User: The target is the OmpR-family response regulator PhoP from Williamwhitmania taraxaci: MVNLAEIIFKRLTVSKSILVIDDSITNLVLLEAVMEEEGYKTILATGVTEGLKIMRSQMPALVLLDLLMPKNSGIDFLEAIANDKQIKDIPVFVITAAVQEEYQHKVIELGAKEFFTKPIDLKKLITRVKTII

The starting nanobody, numbered sequentially: QVQLQESGGGLVQAGGSLRLSCAASGTTSLINGTGWYRQAPGKERELVAGITRDGILVYADSVKSRFTISRDNAKNTVYLQMNSLKPEDTAVYYCAARVRSPNNDEYWGQGTQVTVSS

Computed backbone of the complex, before any changes:
């Protein structure tokens, strides 16, 4: 029989999950491997519709979002999060090939927590993940 | 991989005290929490006390106010101070670490016997 104290202790020591949204399977597998090596549980989504459903049902501790795939769906995703009281406070790290200052300003304005340009500095990414969650 | 080594068990008279130590080595930075468990003959193993990475303490009702869990991060060691010991506290005491991993893996020590005579 598991006592109440043990139930509480197990809940308090559960590993955090990270949602990765990218329509490239190669990128999803890379980020999964990197985050799981650091001990995080990962959840993978290939698009923004699937990503939003997972955010609402599983409430991950962090989202890694590949902006600009396909087209402007990453921007639409950030707007949808900002307008959803359930999930708006989940931190989002945006990863993108776009280096234009207007894109950086826009994603921060829409509530992104951090912005990373490709190619990704994995050491920096891991450090920021550990700081935020 | 985390390795745990318990020490400090032994024979003590009722009303006495013991302090158990759980020294951790290996990838200790991944530990999300460390718990002390006990198993008496013929009984299921039960959590006695736990301490989380963030310092939150959890105690079983049967030991509340008599046992204190604490941690020395510099030594990677978790302690269980057991006061006002009773014969029913007689058991093998184990420490276990829950680590940051996708499956919430646990690593267990070998256990240390605590015997409380009446």
């Amino acid at each position: 029989m598991v006592n109440l104290a043990e139930i509480i202790f197990k809940r308090l020591t559960v590993s955090k999950s990270i949602l990765v949204i990218d329509d490239s399977i190669t990128n999803l597998v890379l980020l999964e491997a990197v985050m799981e090596e650091e001990g995080y549980k990962t959840i993978l989504a290939t698009g923004v519709t699937e990503g939003l459903k997972i955010m609402r049902s599983q409430m991950p501790a962090l989202v890694l979002l590949d902006l600009l795939m396909p087209k402007n769906s990453g921007i639409d995703f950030l707007e949808a999060i900002a307008n959803d009281k359930q999930i708006k406070d989940i931190p989002v790290f945006v990863i993108t090939a776009a280096v234009q200052e207007e894109y950086q300003h826009k994603v921060i304005e829409l509530g992104a927590k951090e912005f990373f340009t490709k190619p990704i500095d994995l050491k920096k990414l891991i450090t920021r993940v550990k700081t935020i969650i | 991989q985390v390795q745990l080594q318990e020490s400090g068990g032994g024979l003590v008279q009722a009303g006495g005290s013991l302090r158990l130590s759980c020294a951790a080595s290996g990838t200790t930075s991944l530990i999300n929490g460390t718990g002390w468990y006990r198993q008496a003959p013929g009984k299921e193993r039960e959590l006695v006390a736990g301490i989380t990475r963030d310092g939150i303490l959890v105690y079983a009702d049967s030991v509340k106010s008599r046992f204190t869990i604490s941690r020395d991060n510099a030594k990677n060691t978790v302690y269980l101070q057991m006061n006002s010991l009773k014969p029913e506290d007689t058991a093998v005491y184990y420490c276990a670490a829950r680590v940051r991993s996708p499956n919430n893996d646990e690593y267990w020590g070998q256990g240390t016997q605590v015997t409380v005579s009446s």

Advisor: All structures and binding effects discussed here are predicted by computation, not measured.

User: The binder's T52, in CDR2, rests against target F9 and L12. Does T52S compromise recognition?

Advisor: No, predicted recognition is unaffected. Serine only grazes those residues, so threonine's extra methyl seems dispensable. The starting sequence remains the template, our best so far.

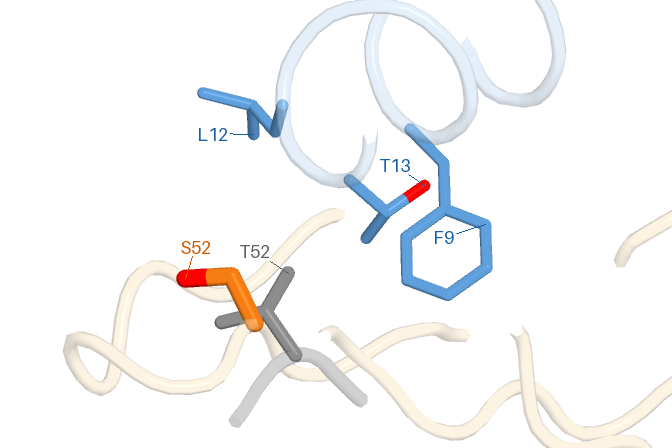
T52S beside target F9, L12 and T13, with the old side chain gray, the new orange and target residues blue. These views use one predicted model apiece and draw its polar contacts as dashes; a bond that most other predictions lack is treated as absent in the text.

User: T34, in CDR1, just brushes target F9. True or false: T34M would outperform the template.

Advisor: False, they are predicted to tie. Methionine, though longer, gets no better hold on F9. T34 stays.

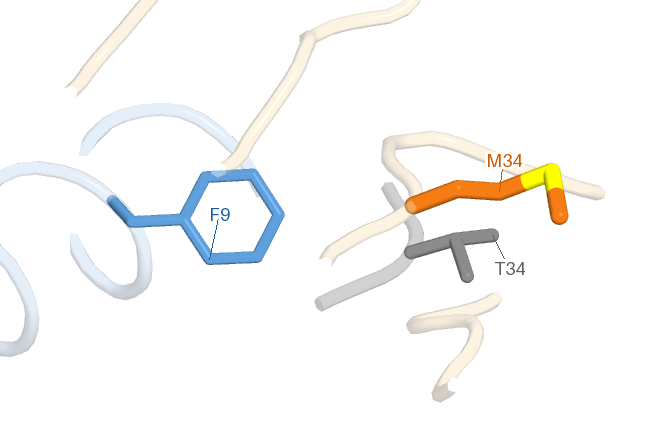
T34M near target F9.

User: P102, in CDR3, skims target E36, G39, Y40 and K41. Would P102S be worth keeping?

Advisor: Not especially; modelled binding barely changes. Serine stays faintly in touch with E36 and K41, suggesting the proline ring is not essential. P102 stays.

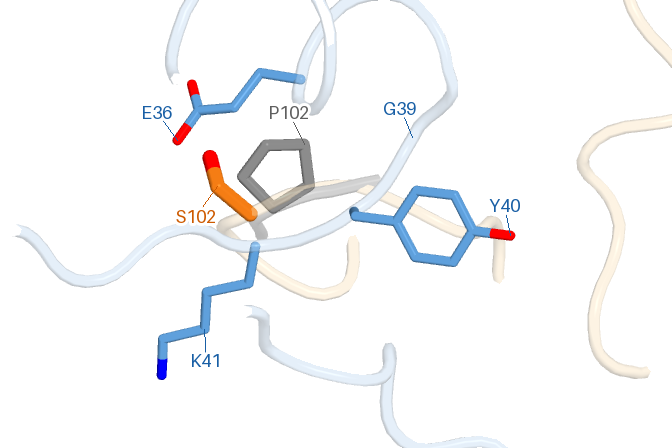
P102S with target E36, G39, Y40 and K41.

User: N32, in CDR1, lies against target T13 and hydrogen-bonds to its backbone. S101, in CDR3, bonds through its backbone to target S15 and G39. Do N32H and S101N together favour binding or disfavour it?

Advisor: They disfavour it in the prediction, and neither is kept. N101 retains both bonds and binder P102 gains contact with K41, but H32 loses its hydrogen bond. Binder R98 also loses its T13 bond and F9 contact. A looser hold around T13 may be responsible, though the swaps cannot be separated.

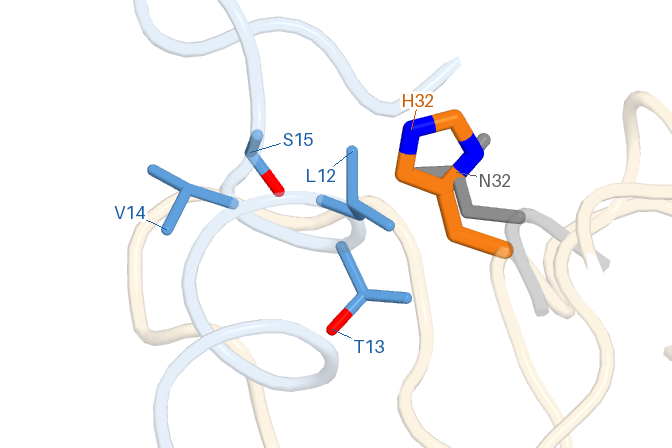
N32H near target L12, T13, V14 and S15.

User: G33, in CDR1, grazes target F9 and T13, while P102 skims the E36–K41 stretch. Do G33S and P102I compromise recognition?

Advisor: Yes, predicted recognition suffers. No reliable binding arrangement emerges, so contacts cannot explain the loss or single out either swap. Both are dropped.

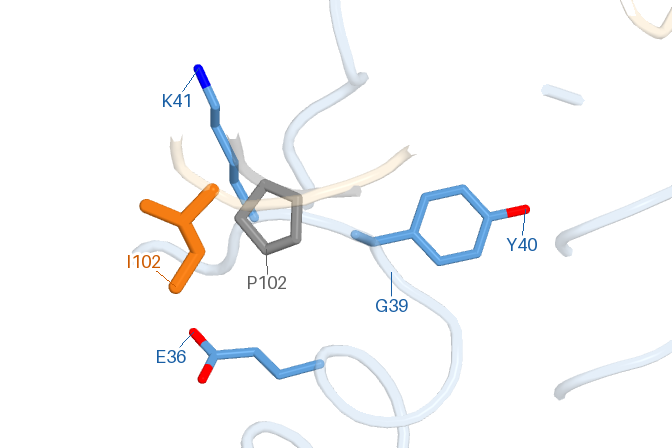
P102I with target E36, G39, Y40 and K41.

User: L30, in CDR1, hardly reaches target E38. True or false: L30K would outperform the template.

Advisor: True, it is predicted to bind better. Lysine lies along E38 and hydrogen-bonds to the backbone of target E37. A long, positive side chain probably suits this acidic helix end better than leucine. K30 joins the template.

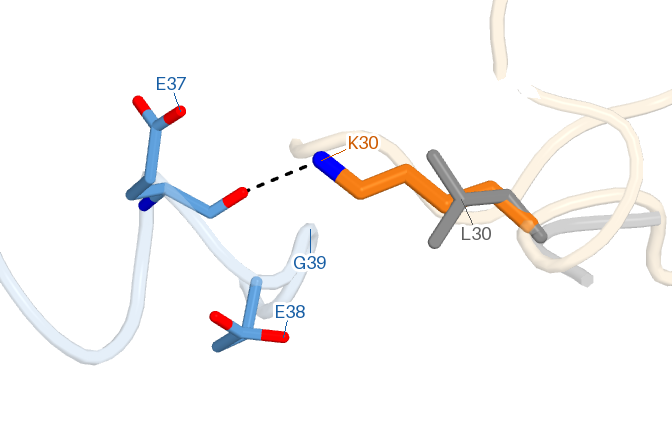
L30K beside target E37, E38 and G39.

User: Back to S101, with its backbone bonds to target S15 and G39. Would S101R be worth keeping?

Advisor: No, predicted binding declines. Arginine forms a salt bridge with target E36, and binder N32 gains a bond to S15. However, both original bonds disappear, and binder R100 lets go of target E38 and Y40. The new charge pair apparently cannot repay that disruption of CDR3.

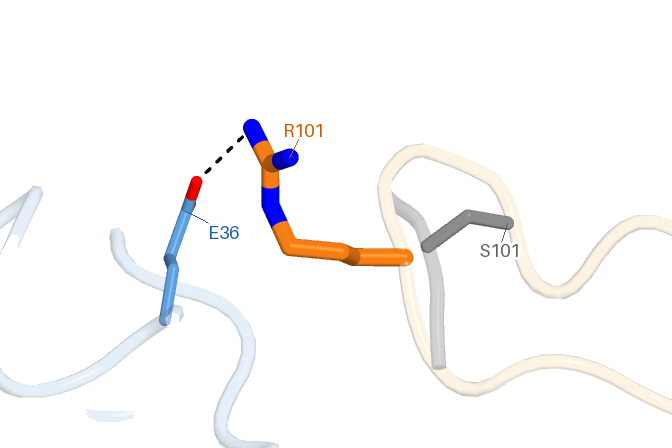
S101R and target E36, with the old binder overlaid on the new pose.

User: I56, in CDR2, leans on target L12. Does I56V favour binding or disfavour it?

Advisor: Neither, the prediction suggests. Valine still reaches L12, so the smaller hydrophobic group seems sufficient. I56 stays.

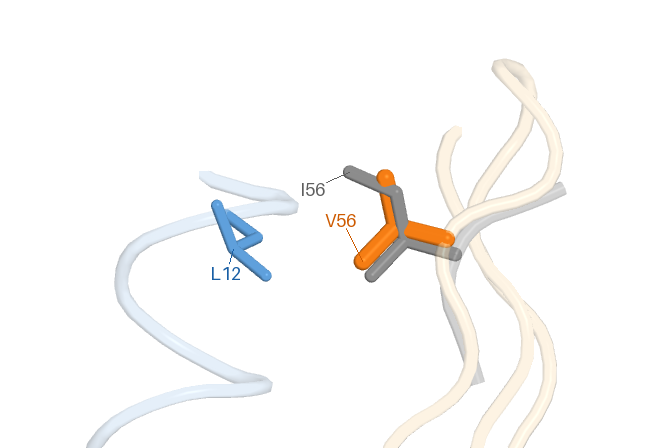
I56V beside target L12.

User: Does T34E compromise recognition, given threonine's faint contact with target F9?

Advisor: No, modelled recognition is unaffected. Glutamate remains as peripheral as methionine, which probably explains why neither matters. The template is unchanged.

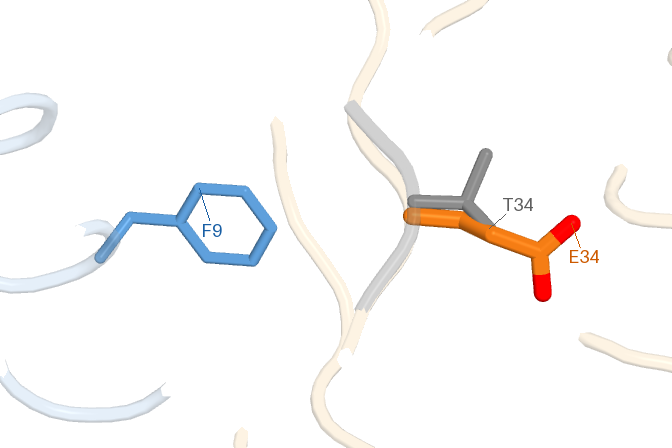
T34E near target F9.

User: K30 contacts target E37 and E38, and S101 bonds to target S15 and G39. True or false: K30R with S101T would outperform the template.

Advisor: True, the pair is predicted to do better, and both enter the template. R30 preserves lysine's contacts and adds a salt bridge to E38. T101 keeps the S15 bond but loses the one to G39. The salt bridge is a plausible source of the gain, although neither swap is tested alone.

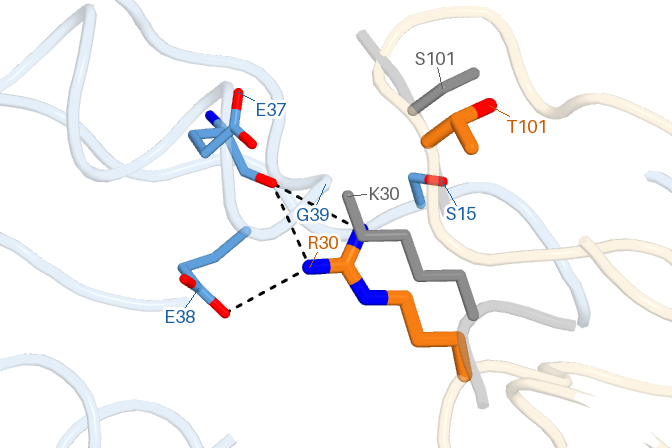
K30R and S101T with target S15, E37, E38 and G39.

User: V58, in CDR2, nestles against target A5 and F9. Would V58L be worth keeping?

Advisor: No, predicted binding falls sharply. Leucine touches A5, F9 and now E6, but the binder shifts position. The space against this helix probably fits valine too closely to take a longer side chain.

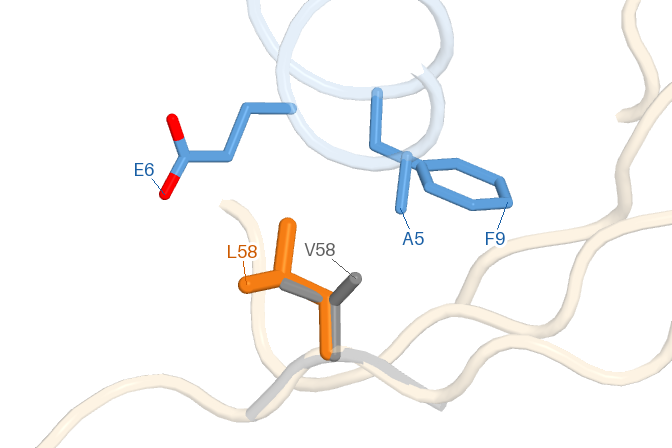
V58L with target A5, E6 and F9, the old binder overlaid on the new pose.

User: Its neighbour Y59 only brushes target A5. Does Y59R favour binding or disfavour it?

Advisor: Neither, by the prediction. Arginine is equally marginal, and a new backbone bond from binder L47 to target E6 brings no clear benefit. Y59 stays.

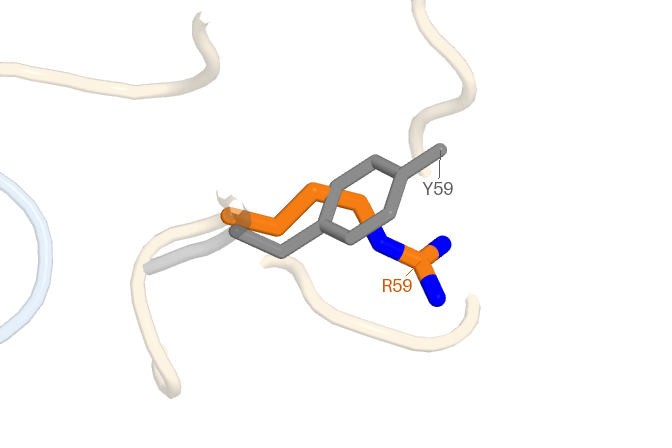
Y59R, with no target residue near enough to draw.

User: Does V58N, replacing the valine against target A5 and F9, compromise recognition?

Advisor: Yes, predicted recognition is badly compromised, with no dependable docking arrangement. Asparagine is close to valine in size but polar. Together with the leucine design, this suggests the site needs both compactness and hydrophobicity. V58 stays.

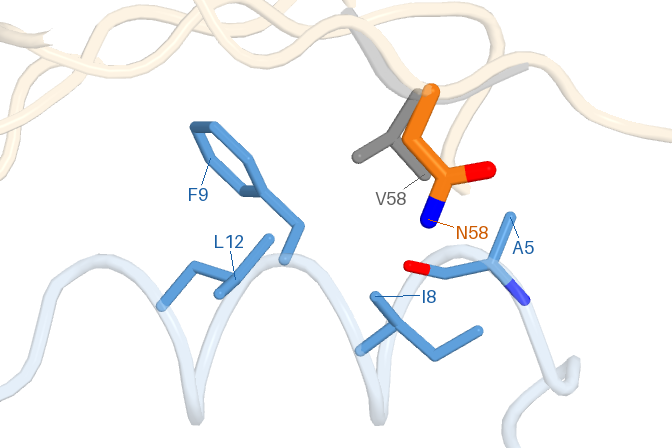
V58N near target A5, I8, F9 and L12, overlaid on the earlier design's pose.

User: N104, in CDR3, touches target V14 and hydrogen-bonds to the backbone and side chain of S15. True or false: N104D would outperform the template.

Advisor: True, it is expected to bind better. Aspartate preserves those contacts and adds a salt bridge to target K41. Nearly the same shape with a complementary charge likely explains the gain. D104 joins the template.

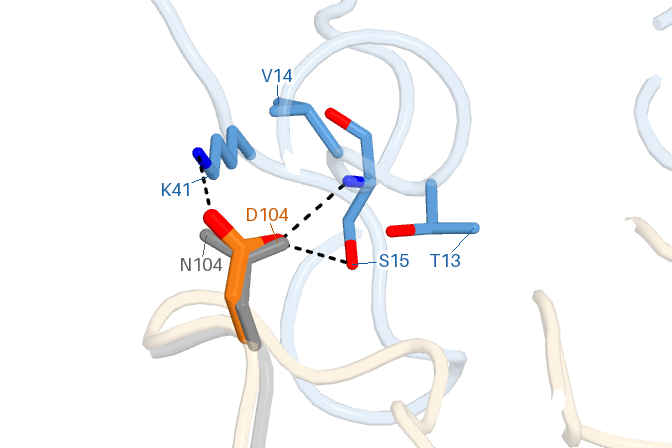
N104D with target T13, V14, S15 and K41.

User: R100, in CDR3, bonds to the backbone of target E38 and lies across G39 and Y40, near the like-charged K130. Would R100N be worth keeping?

Advisor: No, modelled binding drops steeply. Asparagine touches G39 and bonds to S15 but gives up E38 and Y40. Binder R30 also loses its E38 salt bridge, despite gaining a bond to the E36 backbone, and binder P102 loses contact with G39. Arginine's reach seems to outweigh any repulsion from K130.

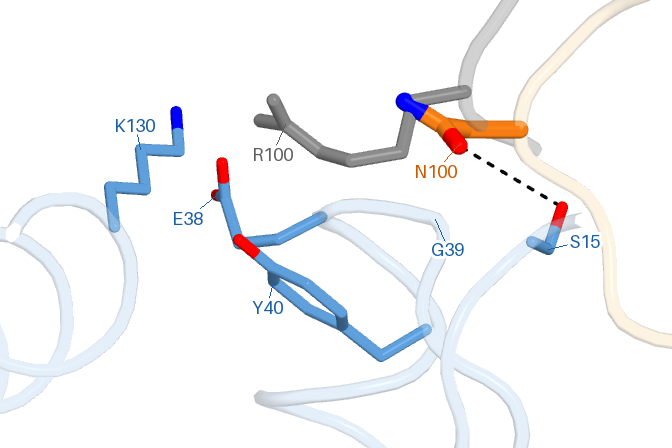
R100N with target S15, E38, G39, Y40 and K130.

User: Y59 grazes target A5, and T101's backbone bonds to target S15. Do Y59F and T101Y together favour binding or disfavour it?

Advisor: They strongly disfavour it in the prediction, and both are dropped. F59 remains marginal. Y101 keeps the S15 bond and presses against target E36 and K41, but binder R30 loses its hold on E37 and E38. Bulk at 101 is the likelier cause, given the earlier arginine there, though this design cannot isolate it.

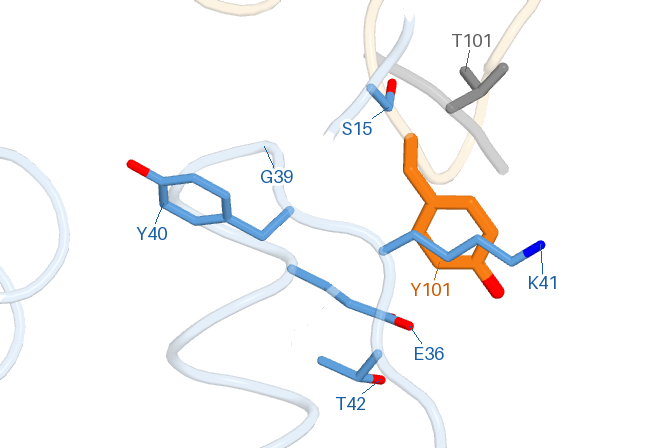
T101Y near target S15, E36 and K41, with the old binder overlaid on the new pose.

User: R30 bonds to the backbone of target E37 and pairs with E38. Does R30L compromise recognition?

Advisor: Yes, predicted recognition is much poorer. Leucine, the original residue, makes no lasting target contact, supporting the idea that this position needs reach and positive charge. R30 stays.

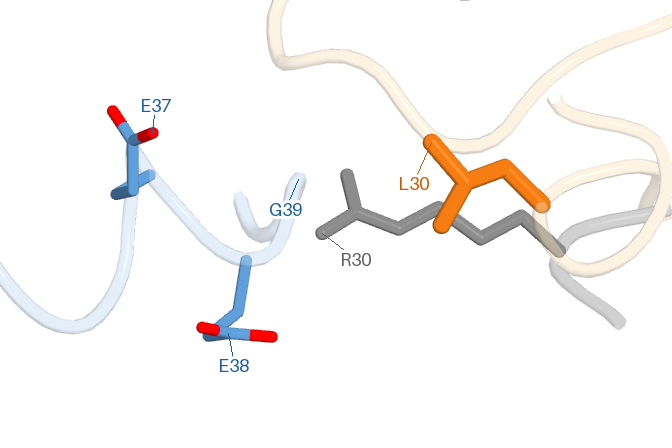
R30L near target E37, E38 and G39.

User: Which design is best overall, and what does this target want?

Advisor: The template carrying L30R, S101T and N104D relative to the start is predicted to bind far better than the original, with a confidently modelled interface: QVQLQESGGGLVQAGGSLRLSCAASGTTSRINGTGWYRQAPGKERELVAGITRDGILVYADSVKSRFTISRDNAKNTVYLQMNSLKPEDTAVYYCAARVRTPNDDEYWGQGTQVTVSS

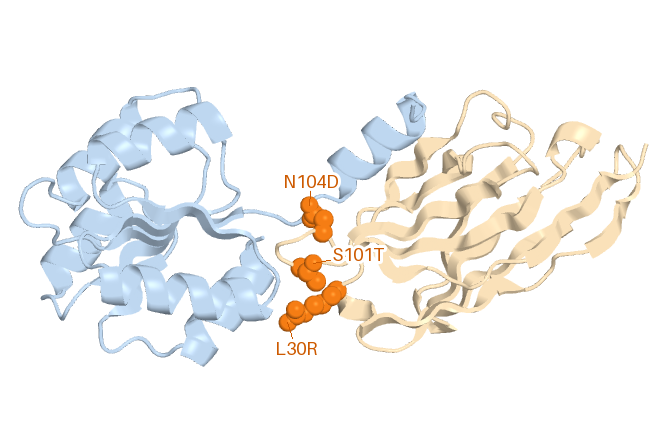
The final complex, target pale blue and binder pale orange, with side chains changed from the start as orange spheres.

The predictions favour a close hydrophobic fit against the target's first helix. Binder V58 covers A5 and F9, flanked by L47 and T52, while binder N32 and R98 hydrogen-bond to T13. L47 and R98 are never swapped, so only their contacts suggest their importance.

Around the target's E37–K41 stretch and S15, they favour well-placed charges and hydrogen bonds: a long, positive residue at binder position 30 for E37 and E38, arginine at 100 for E38 through Y40, and aspartate at 104 for S15 and K41. Small serine or threonine appears to suit 101, whose backbone holds S15. The swaps tried singly at 34, 52, 56, 59 and 102 make little predicted difference.

The choices to avoid are a longer or polar residue at 58, leucine at 30, a short replacement for R100 and probably bulk at 101. Against this target, a new contact appears to help most when the existing ones around it survive.